Student: The target is a ribonuclease HI family protein from Undibacterium: MKNKSALPDADWHAAFDGSCSPNPGRCRIAGVLRHLPTGESFQWARNAGEGDSSDAEYQALIALLREMERHYQAGQSVRIQGDSQVVIQDVLGTASRPAAVLAAYREEAQAILSRFPHWQLRWVPRHRNQEADQLLRQPA

The starting minibinder is: QLSPEEQAVIERAVEEIERALPGASKRELRRRARIFFLNAPSPERRVDYLERAVRLYKEAGERERRQ

Tutor: All the structures and binding effects we discuss come from prediction, not measurement.

Student: The first trial changes the binder's arginine 31 to glutamine, asparagine 39 to serine, leucine 56 to methionine and tyrosine 57 to leucine. What do the original residues touch?

Tutor: On the target, Arg31 meets Glu50, Asn39 hydrogen-bonds to Gln59 and Arg66, and Leu56 rests against Ala104 and Glu107. Tyr57 covers Ala100, Val101 and Ala104, and hydrogen-bonds to the Val101 backbone. With the mutations, predicted binding is greatly reduced. Ser39 loses the bond to Gln59, and Leu57 loses both Ala100 and the backbone bond. These losses may matter, but no single mutation can be blamed. The starting design remains the incumbent, our best so far.

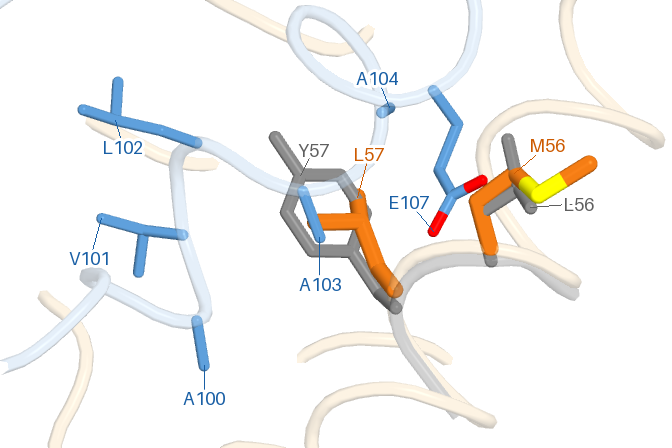
Tyrosine 57 to leucine and leucine 56 to methionine near target Val101, Ala104 and Glu107, with old side chains gray, new ones orange and target residues blue. In every panel, a dashed line is a polar contact in that particular model; some don't hold up in repeat predictions, and the text doesn't count them.

Student: What about tyrosine 49 to asparagine? In the binder's third helix, Tyr49 hydrogen-bonds to target Arg66 and Glu108.

Tutor: It comes out ahead in the prediction and becomes the incumbent. Asn49 has no lasting contact with the target, but elsewhere binder Arg31 gains a salt bridge to target Asp52, and binder Glu28 no longer sits near that like charge. Removing the ring may let the binder settle more comfortably.

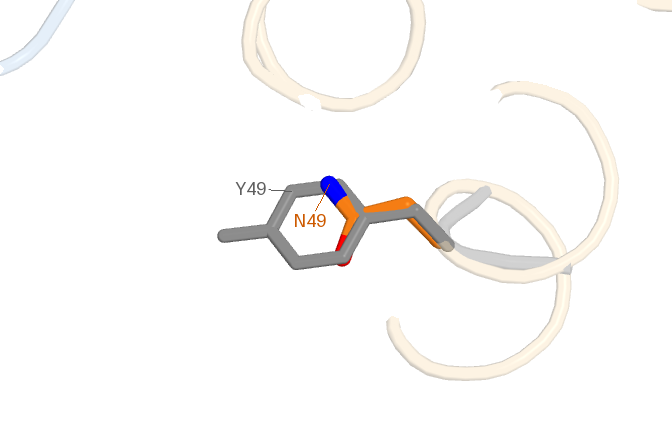
Tyrosine 49 to asparagine, with no target residue near enough to draw.

Student: And arginine 32 to lysine, in the second helix? Arg32 forms salt bridges with target Asp52 and Asp55 and touches Val101.

Tutor: The modelled interaction gets stronger, so Lys32 is carried forward. It keeps those contacts and also lies against Asp55. Both residues offer positive charge to this acidic patch, but lysine's smaller tip perhaps fits better.

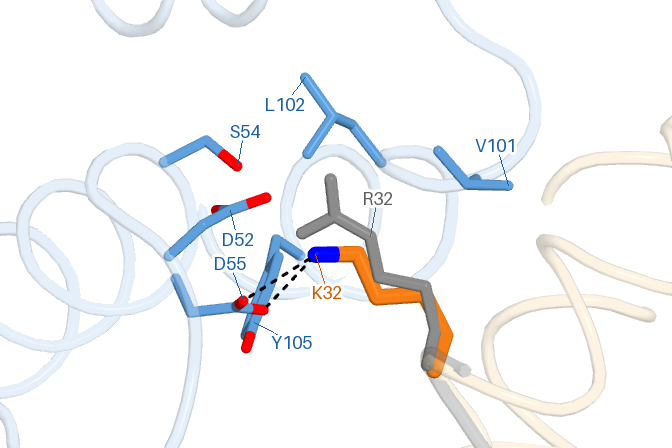
Arginine 32 to lysine beside target Asp52, Asp55 and Val101.

Student: Next come phenylalanine 36 to methionine, asparagine 39 to phenylalanine, alanine 60 to glycine and arginine 63 to lysine.

Tutor: Phe36 sits against target Ala104 and Tyr105, while Asn39 now hydrogen-bonds to the backbone of target Ala48 and Glu50. Ala60 touches target Ala103, and Arg63 pairs with target Glu107. The calculation strongly disfavors the set. The binder shifts, and Phe39 lies against Gln59, Ile62 and Arg66. Met36 loses Ala104, Lys63 loses the salt bridge, and binder Tyr57 loses its backbone bond. The cost could come from any of these.

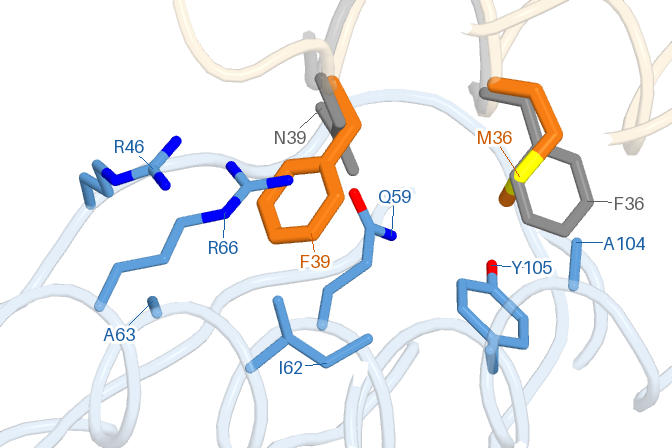
Asparagine 39 to phenylalanine and phenylalanine 36 to methionine, with target Gln59, Ile62, Arg66 and Tyr105.

Student: How does asparagine 39 to phenylalanine fare alone? Besides its bonds to the target's backbone, Asn39 touches Gly49 of that strand.

Tutor: It is computed to be very unfavorable, and the binder cannot be placed reliably. A phenyl ring cannot replace the amide's hydrogen bonds, which this incumbent seems to depend on.

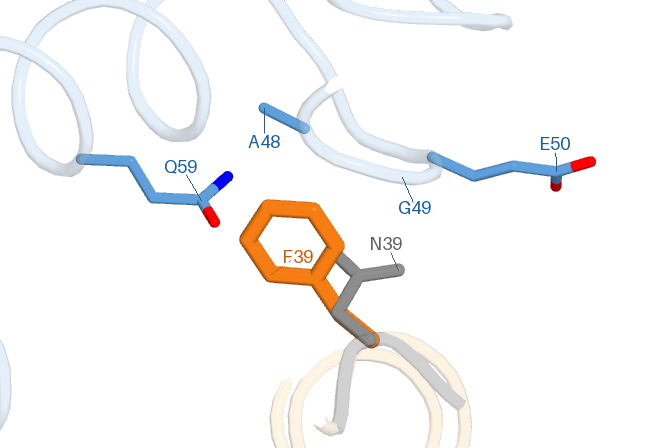
Asparagine 39 to phenylalanine, overlaid on the earlier pose near target Ala48, Gly49 and Glu50.

Student: What of leucine 21 to methionine? This binder loop residue only grazes target Ala100 and Ala103.

Tutor: Predicted binding is essentially unchanged, and Leu21 stays. Met21 sits more fully against both alanines, and binder Glu64 gains a salt bridge with target Arg106. Added contact evidently need not bring a benefit.

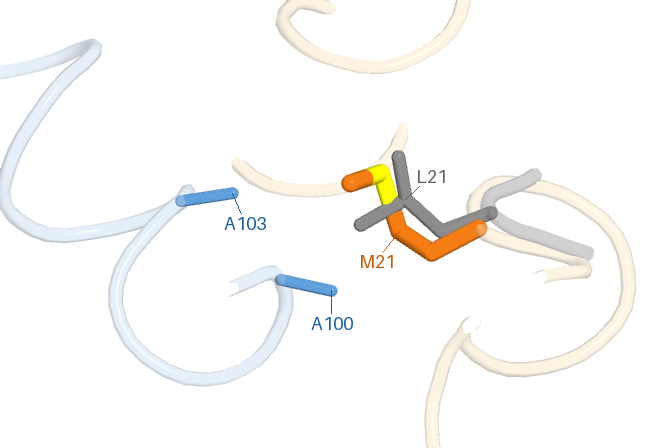
Leucine 21 to methionine beside target Ala100 and Ala103.

Student: Another trial combines glutamate 28 to histidine, asparagine 39 to glycine, leucine 56 to glycine and glutamate 59 to aspartate.

Tutor: Glu28 brushes target Val101, and Asn39 holds the target's strand. Leu56 lies against target Ala104, Glu107 and Glu108, with Glu59 also beside the like-charged Glu107. The variant falls far behind in the prediction, and its position is uncertain. The glycines remove interface side chains and may loosen both helices, though their effects cannot be separated from the rest.

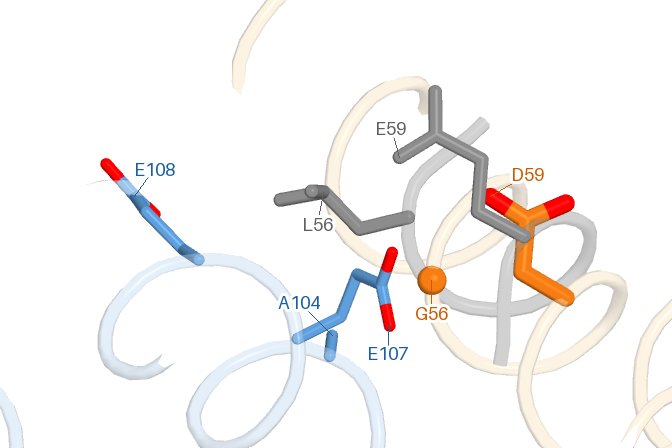
Leucine 56 to glycine and glutamate 59 to aspartate near target Ala104, Glu107 and Glu108.

Student: What about phenylalanine 36 to tryptophan, alanine 53 to glutamate, tyrosine 57 to glutamine and arginine 63 to tryptophan?

Tutor: Phe36 and Tyr57 cover the target's surface from Val101 to Tyr105, Ala53 skims target Ala104, and Arg63 pairs with target Glu107. The modelled interaction gets much weaker, with no dependable binding arrangement. Plausibly, extra bulk, a new charge and the loss of tyrosine's ring together spoil the fit to this largely nonpolar patch.

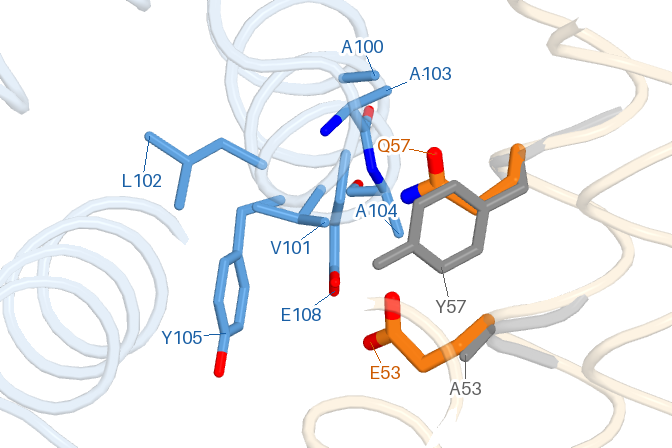
Tyrosine 57 to glutamine and alanine 53 to glutamate, overlaid on the earlier pose near target Val101, Ala104 and Glu108.

Student: And asparagine 39 to serine alone? That replaces the amide bonded to target Ala48 and Glu50 with a hydroxyl.

Tutor: Predicted binding is sharply reduced. Ser39 makes no persistent contact, the binder moves, and its Lys32 loses the salt bridge to target Asp52. Serine is probably too short to hold the strand.

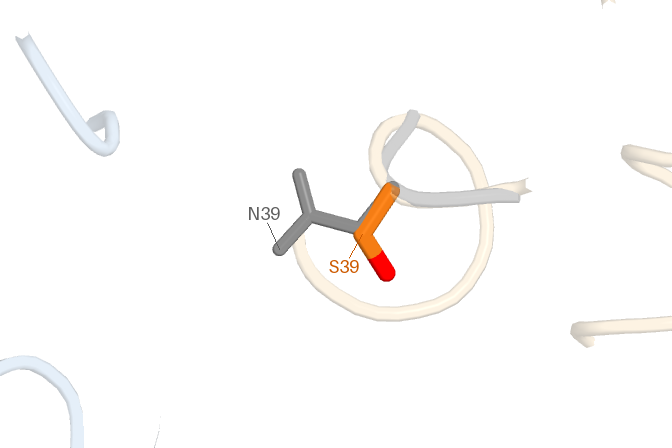
Asparagine 39 to serine, with no target residue within drawing range.

Student: What happens with alanine 60 to lysine? Ala60, in the third helix, rests against target Ala103.

Tutor: That is heavily disfavored by the calculation. Lys60 touches Ala103 and Glu107, but also approaches the target's positive Arg106. Repulsion, or crowding where a methyl group fitted, may be responsible.

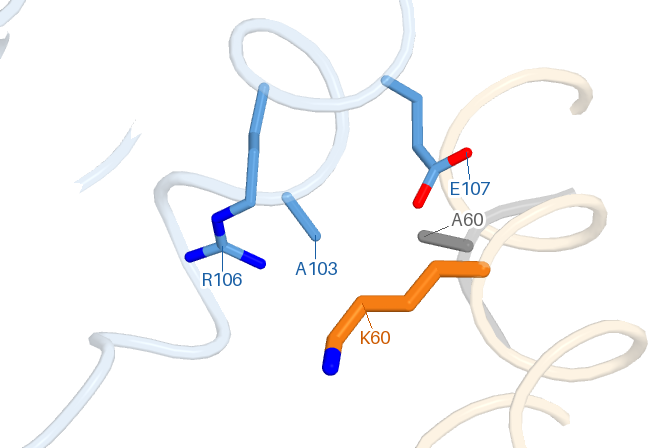
Alanine 60 to lysine near target Ala103, Arg106 and Glu107.

Student: Next are alanine 24 to glycine, glutamate 28 to arginine, alanine 53 to leucine and glutamate 59 to threonine.

Tutor: Ala24, Glu28 and Ala53 lightly touch target Ala100, Val101 and Ala104, respectively, and Glu59 lies against target Glu107. The combination is computed to be highly unfavorable, and no trustworthy placement emerges. Leu53 might crowd the interface, but the contacts do not explain the result.

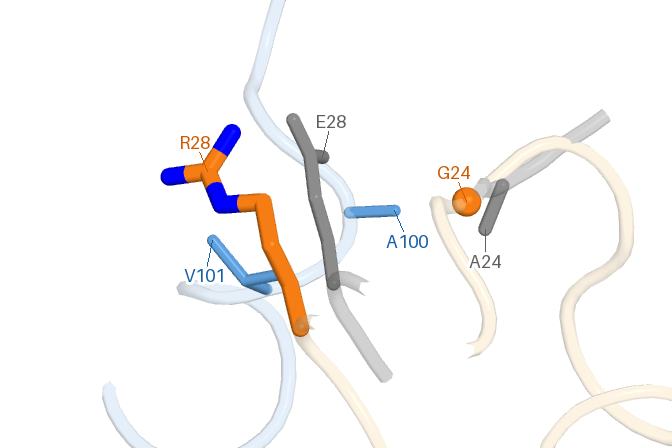
Glutamate 28 to arginine and alanine 24 to glycine near target Ala100 and Val101.

Student: What about asparagine 39 to phenylalanine, asparagine 49 to arginine, leucine 56 to alanine and glutamate 59 to alanine?

Tutor: Asn39 bonds to the target's strand, and Asn49 has no regular partner. Leu56 touches target Ala104, Glu107 and Glu108, and Glu59 sits by Glu107. This set is favored by the calculation and becomes the incumbent. The binder shifts, with Phe39 lying against target Ala48 and Gly49. Arg49 forms a salt bridge with Glu108, despite the nearby target Arg66. Ala56 still touches Ala104 and Glu107, while Ala59 removes a negative charge beside Glu107. These changes apparently outweigh the lost salt bridges from binder Lys32 to Asp52 and binder Arg63 to Glu107. Since Phe39 is disfavored alone, its fit seems to depend on its companions.

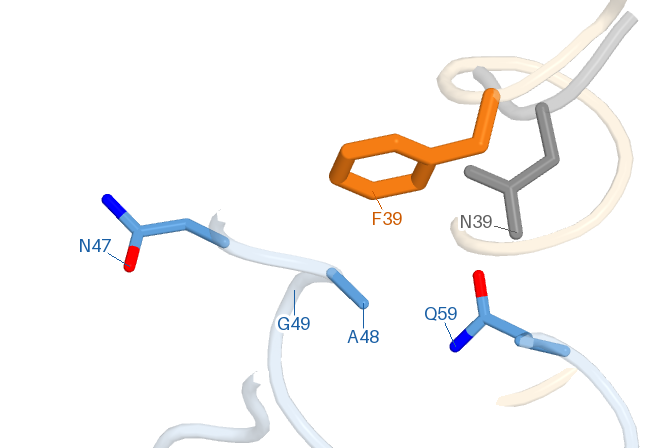
Asparagine 39 to phenylalanine beside target Asn47, Ala48, Gly49 and Gln59.

Student: And arginine 49 to threonine? Arg49 pairs with target Glu108 while lying near target Arg66.

Tutor: The modelled interaction gets weaker, so Arg49 stays. Thr49 keeps no contact, and binder Phe39 leaves the strand for target Gln59, Ile62 and Ala63. In this arrangement, the salt bridge seems worth the nearby repulsion and may help position the binder.

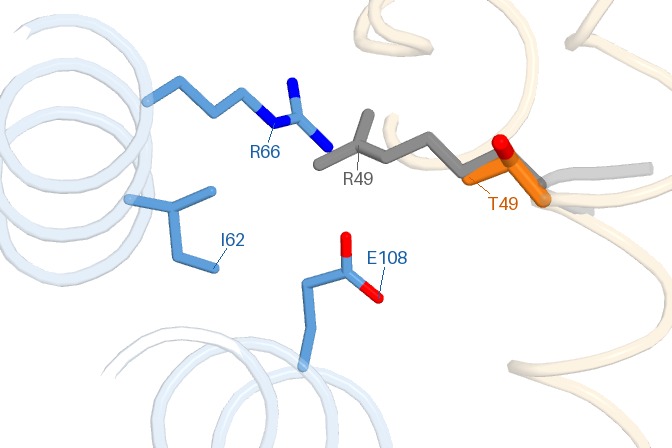
Arginine 49 to threonine with target Ile62, Arg66 and Glu108.

Student: What does serine 25 to proline do? Ser25 is in a binder loop and has no consistent target contact.

Tutor: Predicted binding is about the same, and the incumbent stands. Pro25 also stays clear of the target, and the loop presumably tolerates its rigidity.

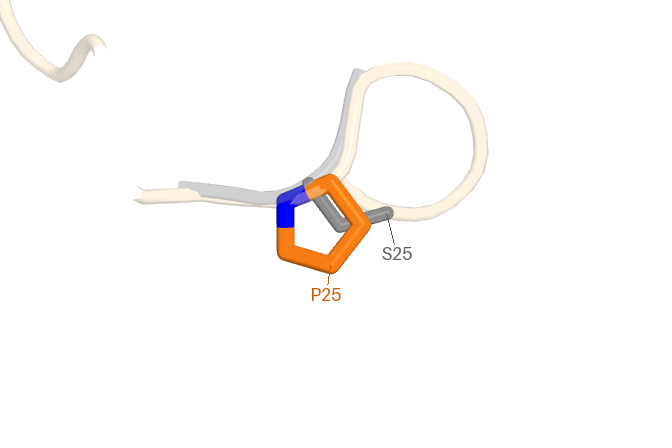
Serine 25 to proline, with no target residue close enough to show.

Student: What about tyrosine 57 to glutamate? Tyr57 lies against target Val101 and Ala104 and bonds to the Val101 backbone.

Tutor: It comes out far behind in the prediction, leaving the binder without a reliable position. Glutamate puts charge against a nonpolar patch and likely cannot donate the hydrogen bond. Leucine and glutamine, seen here only in disfavored combinations, also lack tyrosine's pairing of ring and hydroxyl.

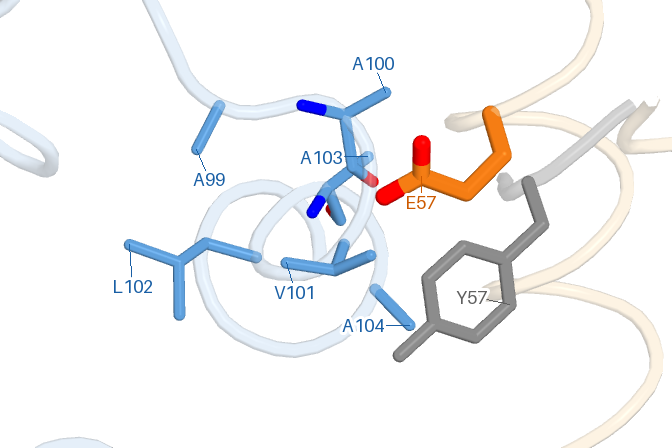
Tyrosine 57 to glutamate, overlaid on the earlier pose near target Ala100, Val101 and Ala104.

Student: And alanine 56 to methionine? Ala56 touches target Ala104 and Glu107.

Tutor: Predicted binding is effectively unchanged, so Ala56 remains. Met56 touches the same residues, suggesting that there is room for a longer side chain but little to gain.

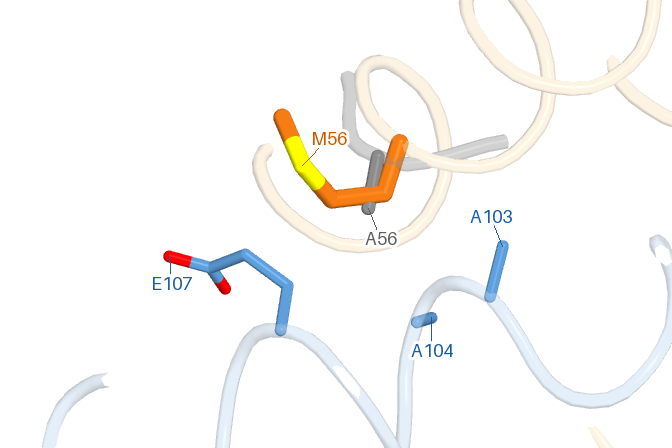
Alanine 56 to methionine beside target Ala103, Ala104 and Glu107.

Student: Which design is best overall?

Tutor: The incumbent carrying Lys32, Phe39, Arg49, Ala56 and Ala59. Its predicted binding is greatly improved over the start, and its interface is modelled with confidence. Its sequence is: QLSPEEQAVIERAVEEIERALPGASKRELRRKARIFFLFAPSPERRVDRLERAVRAYKAAGERERRQ

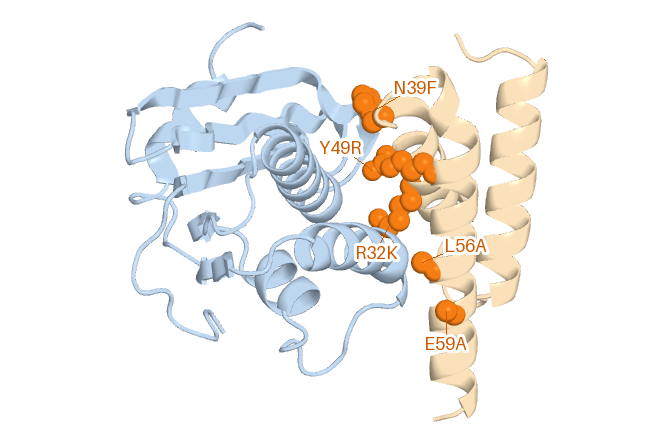
The final complex, with the target pale blue, the binder pale orange and side chains that differ from the start as orange spheres.

Student: So what does this target want from a binder?

Tutor: The predictions favor nonpolar cover for the target's Ala100, Val101, Ala104 and Tyr105. Binder Tyr57 supplies a ring and a backbone hydrogen bond, with Leu21, Ile35 and Phe36 around it, although the last two are not tested singly. Positive side chains are favored opposite the target's acids: Lys32 at Asp55 and, in the final arrangement, Arg49 at Glu108. Binder Arg52 also pairs with Glu107.

Binder position 39 is favored when it engages the target's strand around Ala48, through asparagine's hydrogen bonds or, with suitable accompanying mutations, phenylalanine's ring. Position 56 accepts alanine or methionine, while position 60 seems to suit a small, uncharged residue. The calculations argue against glutamate at 57, lysine at 60, serine at 39, and introducing Phe39 on its own.